Client: The target is the pyridoxamine 5'-phosphate oxidase putative domain-containing protein from Frankia.

Target sequence: MQRREQTMSAERRRRIAMDAEQLSAFLDGSAEMVVAYVNADGWPVGALAGAERHGEEITVAFVDPSGAAAEVGVGDAVCCVAEEGASYDEIRGAIVRGEVTTVATAAGRHRWTVRERNISSFDFAALADPGPGGAG

Starting binder: MSEEERNEEISKEIDELLKLVKKKNPELVKKFDSKEKQAILKAFAKGYVANSEGKTAEELVDDVMEYLKKAAEKLESEDFFD

Computed backbone of the complex, before any changes:
Amino acid sequence: MQRREQTMSAERRRRIAMDAEQLSAFLDGSAEMVVAYVNADGWPVGALAGAERHGEEITVAFVDPSGAAAEVGVGDAVCCVAEEGASYDEIRGAIVRGEVTTVATAAGRHRWTVRERNISSFDFAALADPGPGGAG
Amino acid sequence: MSEEERNEEISKEIDELLKLVKKKNPELVKKFDSKEKQAILKAFAKGYVANSEGKTAEELVDDVMEYLKKAAEKLESEDFFD
């Protein structure tokens, strides 16, 4: 018996990923993301943020009534997620793992710049259809 | 109304919906125990609600729960989080 599950799993992750041009267009076009960070209790939390991508950085703007975001500082690891899709068969999304490089906070409103470190993406429609090239 | 204020209102609506999902299926929600998984959970719920034409949380909870189960199963079957 072969232990093919681990190798096939890595290949499947690559197969569901957006290519570099698709991913760049997707992230550049995502005006909203969920930004996730760790609260004082060590539990991950997320806030819906306005997002704007510039080069390899994302600026997020959001409100956090819990106060957990006020504890996040420059150098801290955070995550931004963009998602799009009308059904679970057609969802695509990206997880941007990054590091906070600037922080501005005023009146409970937070504005962070996040330097992109690692991006994972998925496009479930790519599994069902090899591309939109013939739709045109 | 600022974009941040609108997003805060939407975020609260999604949190209420996810509380209802957690009451009905706590094991589903507990699976999302990292920053990445929490962000994905909330992003999927937001995407579903945005396509649901203003239904209440009570009207949506069963459908959202099933949607989240299926989306999470797809990501797990592709080993996306590993």

Consultant: Every structure and outcome here is computed, and none has been confirmed by experiment.

Client: What do K35I and E78F do for the binder?

Consultant: The mutant comes out ahead in the prediction and becomes the working design. I35 keeps target A36 and Y37, leaves V38, and adds P44, A77, V78 and C79. F78 gives up a salt bridge to target R12 but still rests against it and I16, and reaches L127. Both sites seem to suit nonpolar side chains, though their contributions can't be separated.

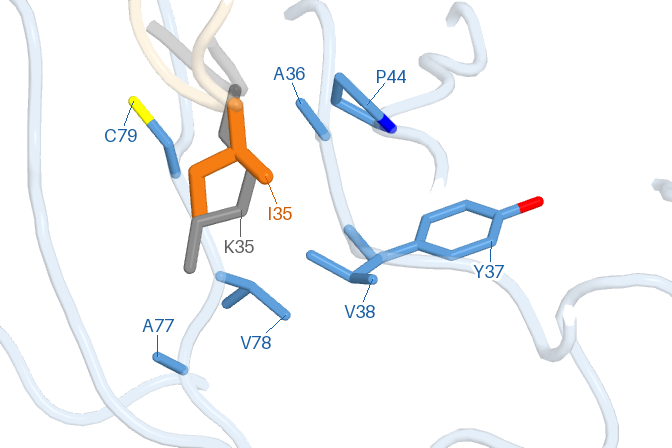
K35I near target A36, P44 and C79, with the old side chain gray, the new one orange and target residues blue. Dashes in these pictures mark polar contacts in a single prediction; only those that persist from model to model count as bonds in the text.

Client: And adding S34T and D79G?

Consultant: Predicted affinity is higher, so both are carried forward. T34 only grazes target P44, as serine did. G79 surrenders hydrogen bonds to target S9 and R13 and a salt bridge to R12. Those losses don't explain the gain, though new contacts from binder A71 and K74 to target Y88 may contribute.

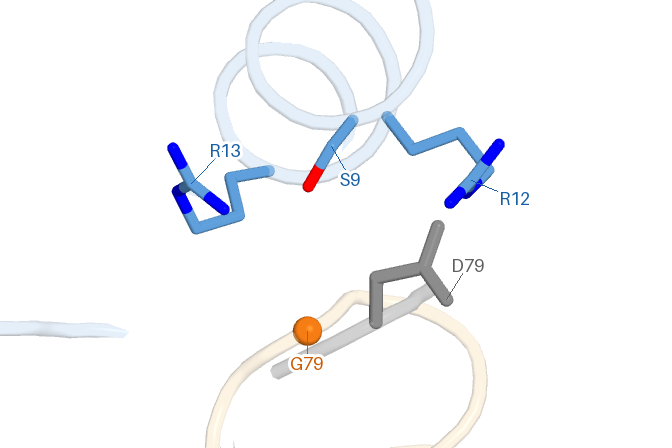
D79G beside target S9, R12 and R13.

Client: How about S11R with A43I?

Consultant: The calculation strongly disfavors it. R11 loses serine's hydrogen bond to the backbone of target L48. I43 puts a branched side chain where alanine already meets target V34, V81 and E83. It also reaches M33, but may crowd the site.

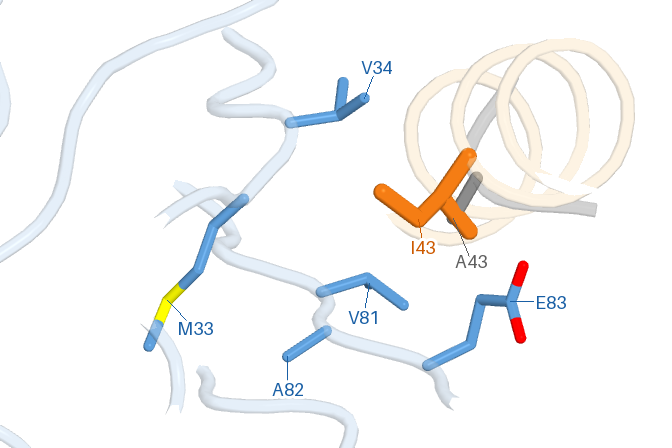
A43I among target M33, V34, V81 and E83.

Client: What happens with T34I and E36M?

Consultant: Predicted affinity is much lower. I34 stays at the fringe of target P44. M36 keeps target C79 and adds I95, but loses the salt bridge to R97, plausibly the larger cost.

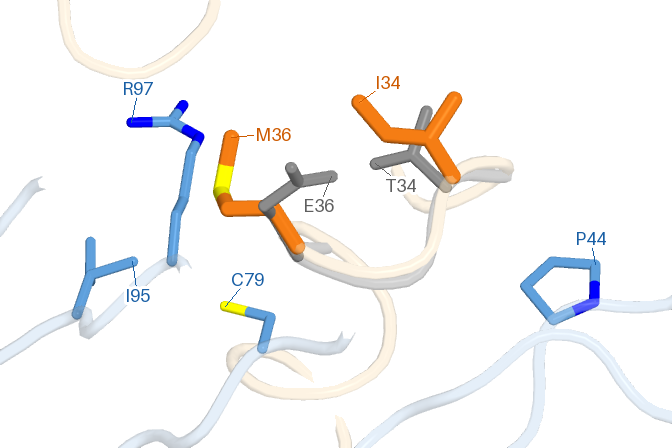
E36M and T34I with target P44, C79, I95 and R97.

Client: F44V and F78L?

Consultant: That mutant comes out behind in the prediction. Binder F44 lies against target I91 and F122, whereas valine just skims I91. L78 lets go of target R12 and I16 and hardly reaches L127. These smaller side chains apparently can't fill the space the rings occupy.

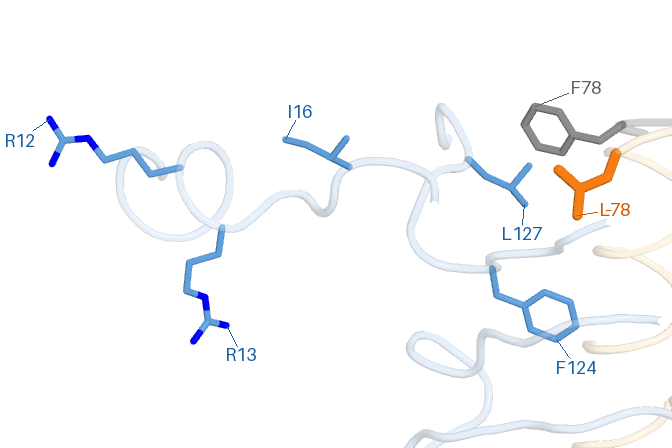
F78L near target R12, I16 and L127.

Client: What about N7P with F78E?

Consultant: The pair is predicted to be highly deleterious. Restoring glutamate at 78 keeps target L127 but drops R12 and I16. P7 touches target L48 and A49, yet proline lacks a backbone NH and may disturb the binder's first helix.

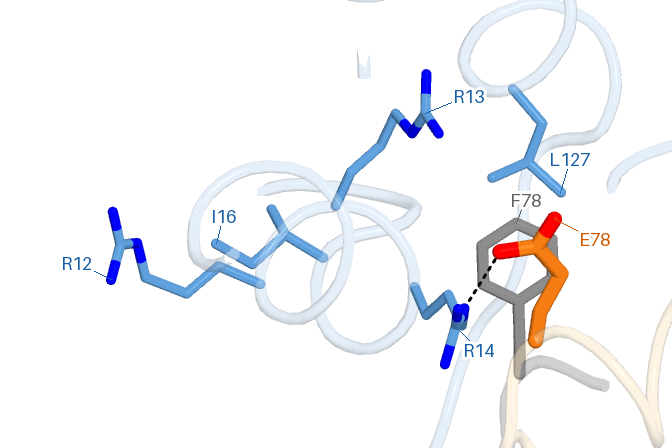
F78E near target R12, I16 and L127.

Client: How do D33V and K42N fare?

Consultant: They fall far behind in the prediction. V33 only brushes target W43 and P44. N42 retains target V34 but loses lysine's hydrogen bond to the G46 backbone, probably for lack of reach. Binder N51 also loses its bond to target G85.

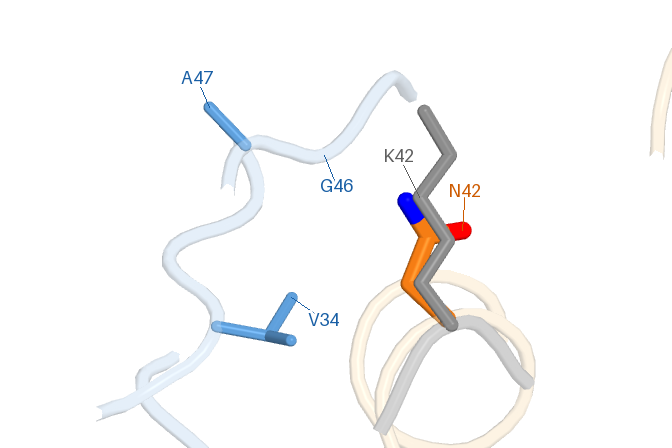
K42N beside target V34, G46 and A47.

Client: And N7Y with K46V?

Consultant: These are predicted to be about neutral, so the working design stays. Y7 extends from target L48 to E32, A49 and G50, while V46 keeps L48 but forfeits the salt bridge to E32. A gain and a loss may be cancelling.

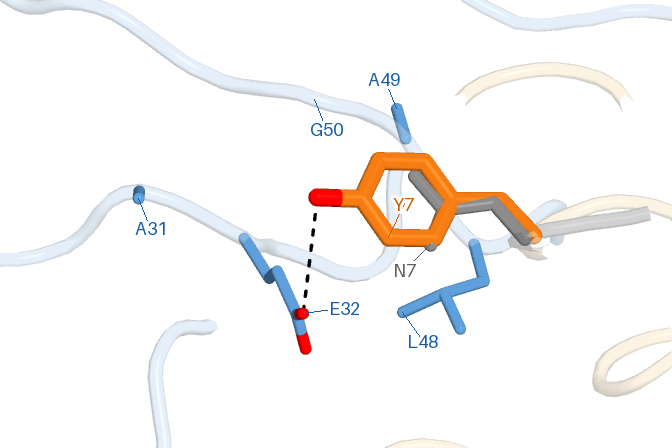
N7Y with target E32, L48, A49 and G50.

Client: What do S11W and N51Y give?

Consultant: Much lower predicted affinity. W11 spreads over target V34, G46, A47 and L48, moving its hydrogen bond from the L48 backbone to that of G46. Y51 keeps the bond to target G85. The local contacts don't explain the drop, but losses at target V63, V45 and Y88 suggest that the bulky rings shift the binder.

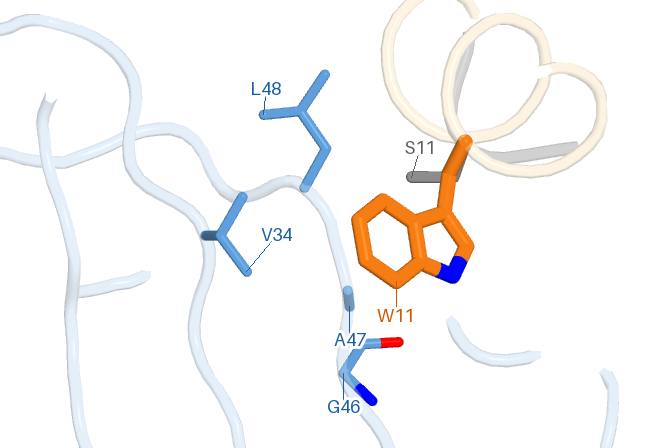
S11W alongside target V34, G46, A47 and L48.

Client: A39Y together with F78Q?

Consultant: The calculation heavily disfavors this mutant. Its placement on the target is too uncertain to read contacts from. In the working design A39 faces target V81, where tyrosine may not fit, and glutamine would remove the ring that meets target I16 and L127.

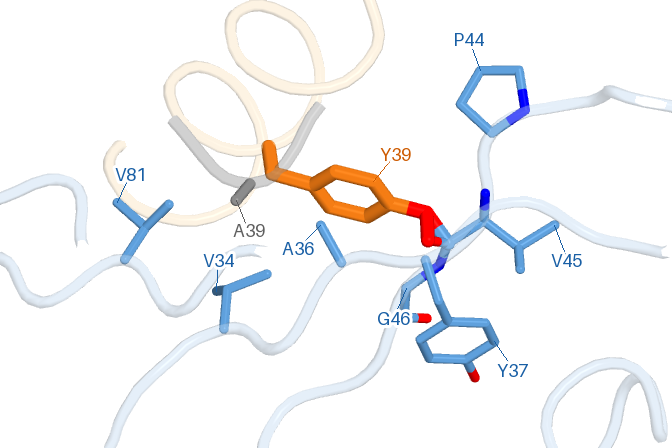
A39Y with target V34, A36, P44 and V81.

Client: What about E36I and A71E?

Consultant: Predicted affinity is far lower. I36 still touches target C79 and R97 but cannot pair with the arginine's charge. E71 meets target F124 instead of Y88, and binder K74 loses its hydrogen bond to Y88. An acid may sit poorly among these aromatic rings.

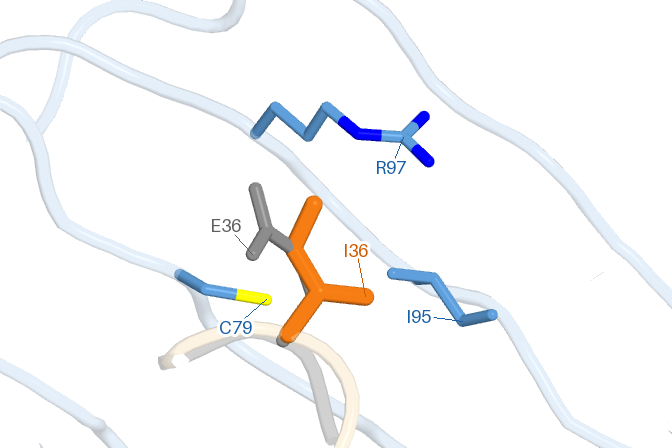
E36I beside target C79, I95 and R97.

Client: How does E3L with Y67A compare?

Consultant: It comes out behind in the prediction. L3 removes a negative charge near target E32, which ought to ease repulsion, but makes little contact. A67 gives up the ring lying against target Y88 and I91, which probably outweighs any relief.

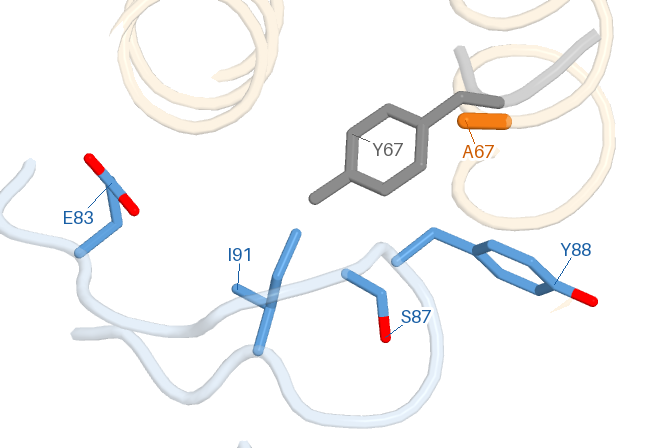
Y67A near target S87, Y88 and I91.

Client: I35D and F44W?

Consultant: They are predicted to be severely deleterious. D35 touches only target A36 and V38, abandoning most of isoleucine's patch, and burying a charge there is likely costly. W44 keeps target F122 but trades I91 for E83.

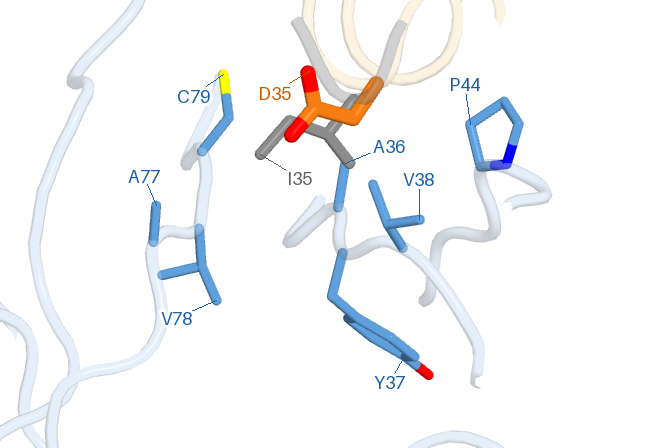
I35D among target A36, V38, P44 and C79.

Client: What happens with N7R and N51K?

Consultant: The calculation favors them, and both join the working design. R7 covers target E32, L48, A49 and G50, as tyrosine did, and adds a salt bridge to E32, this time with binder K46 still present. K51 preserves asparagine's hydrogen bond to the target G85 backbone and its contact with A86. The new charge pair is a plausible cause, though neither mutation appears alone.

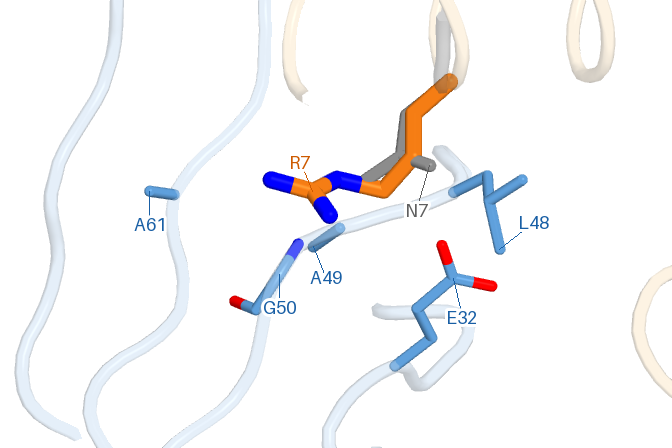
N7R with target E32, L48, A49 and G50.

Client: From there, D33N and K42I?

Consultant: Predicted affinity is lower. N33 picks up target W43. I42 still touches target V34 and G46, but has no amine to donate a hydrogen bond to the G46 backbone. The bond from binder K51 to target G85 goes too.

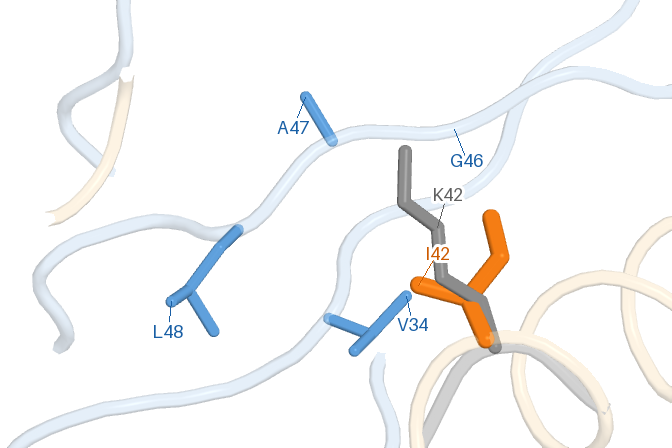
K42I beside target V34, G46 and L48.

Client: And K42I paired with Y67F?

Consultant: This also comes out behind in the prediction. F67 keeps target Y88 and I91, while the bonds to G46 and G85 vanish again, along with the salt bridge from binder K46 to target E32. Every mutant replacing K42 loses ground, which suggests that its long reach to the backbone matters.

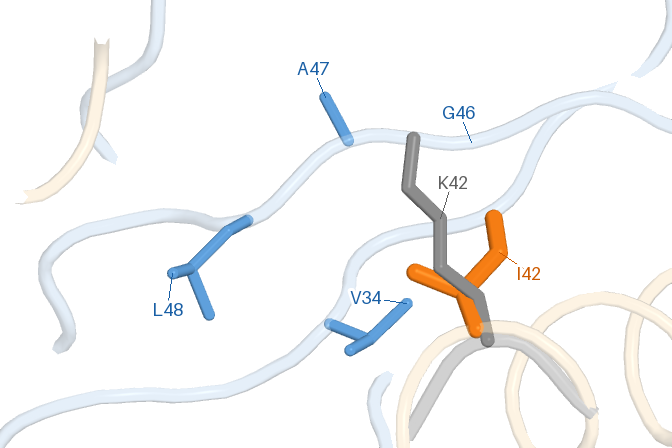
K42I with target V34, G46, A47 and L48.

Client: What about K74L and F78W?

Consultant: The calculation disfavors them. L74 keeps target F124 but releases Y88. W78 holds target R12, I16 and L127, yet loses R15 and a backbone hydrogen bond with R13. Binder D82 also loses its salt bridge to target R12, so the larger ring may displace the binder's tail.

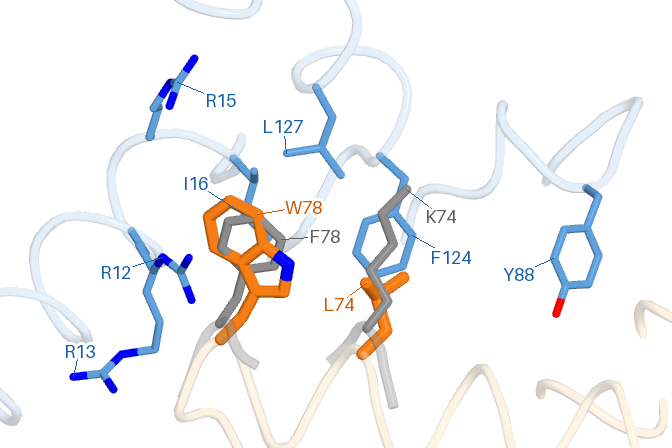
F78W and K74L near target R12, I16, Y88, F124 and L127.

Client: E8S with A43S?

Consultant: Predicted affinity is essentially unchanged, and neither is kept. S8 leaves target P65 and scarcely reaches V63, while S43 retains target V81 but not V34. Those lost contacts seem to matter little, and serine is presumably small enough for position 43.

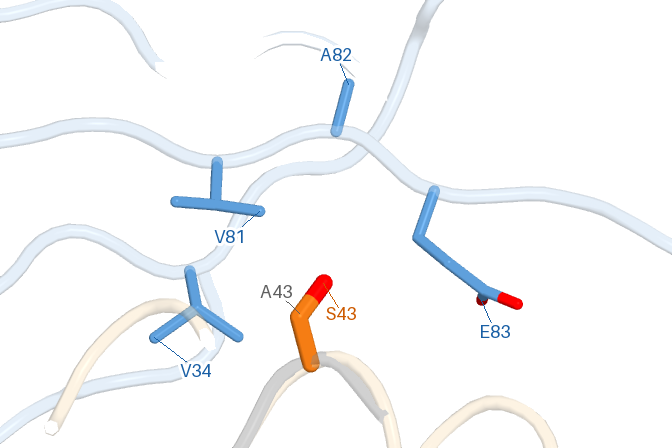
A43S beside target V34, V81 and E83.

Client: And E36D with G79L?

Consultant: The pair is predicted to be deleterious. D36 preserves both the contact with target C79 and the salt bridge to R97. L79 loses glycine's backbone hydrogen bond to target R13, and binder L75 comes away from target F122 and F124. Either a stiffer tail or a shorter acid could be responsible.

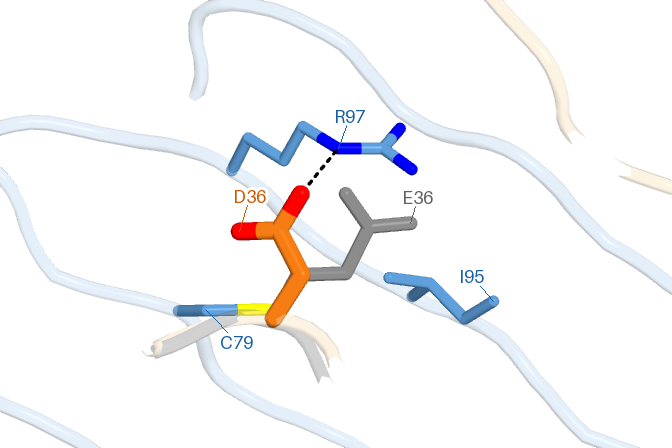
E36D beside target C79, I95 and R97.

Client: Which design is best overall?

Consultant: The working design carrying N7R, S34T, K35I, N51K, E78F and D79G. It comes out far ahead of the start in the prediction, and its interface is modelled with confidence.

Final binder: MSEEERREEISKEIDELLKLVKKKNPELVKKFDTIEKQAILKAFAKGYVAKSEGKTAEELVDDVMEYLKKAAEKLESFGFFD

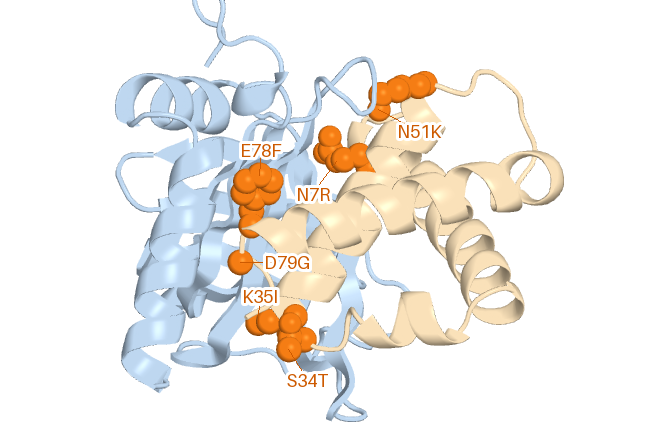
The final complex, with the target pale blue, the binder pale orange and side chains that differ from the start as orange spheres.

Client: So what does this target want from a binder?

Consultant: Since the mutations come in pairs, preferences at single positions are inferences. The predictions favor nonpolar side chains of a fitting size: isoleucine at 35 against the target patch around A36 and C79, phenylalanine at 78 against target I16 and L127, phenylalanine at 44 against target I91 and F122, and an aromatic ring at 67 beside target Y88.

Around these, they favor well-placed polar groups: glutamate at 36 for target R97, lysine at 42 for the target G46 backbone, arginine at 7 and lysine at 46 near target E32, and a hydrogen-bond donor such as lysine at 51 for target G85. Binder positions 39 and 43 seem best kept small, and 79 as glycine.

The calculations argue against acids at 35, 71 or 78, proline at 7, bulky residues at 11, and shrinking the aromatic anchors. Touching more of the target is not enough, as several mutants with broader local contacts still have lower predicted affinity.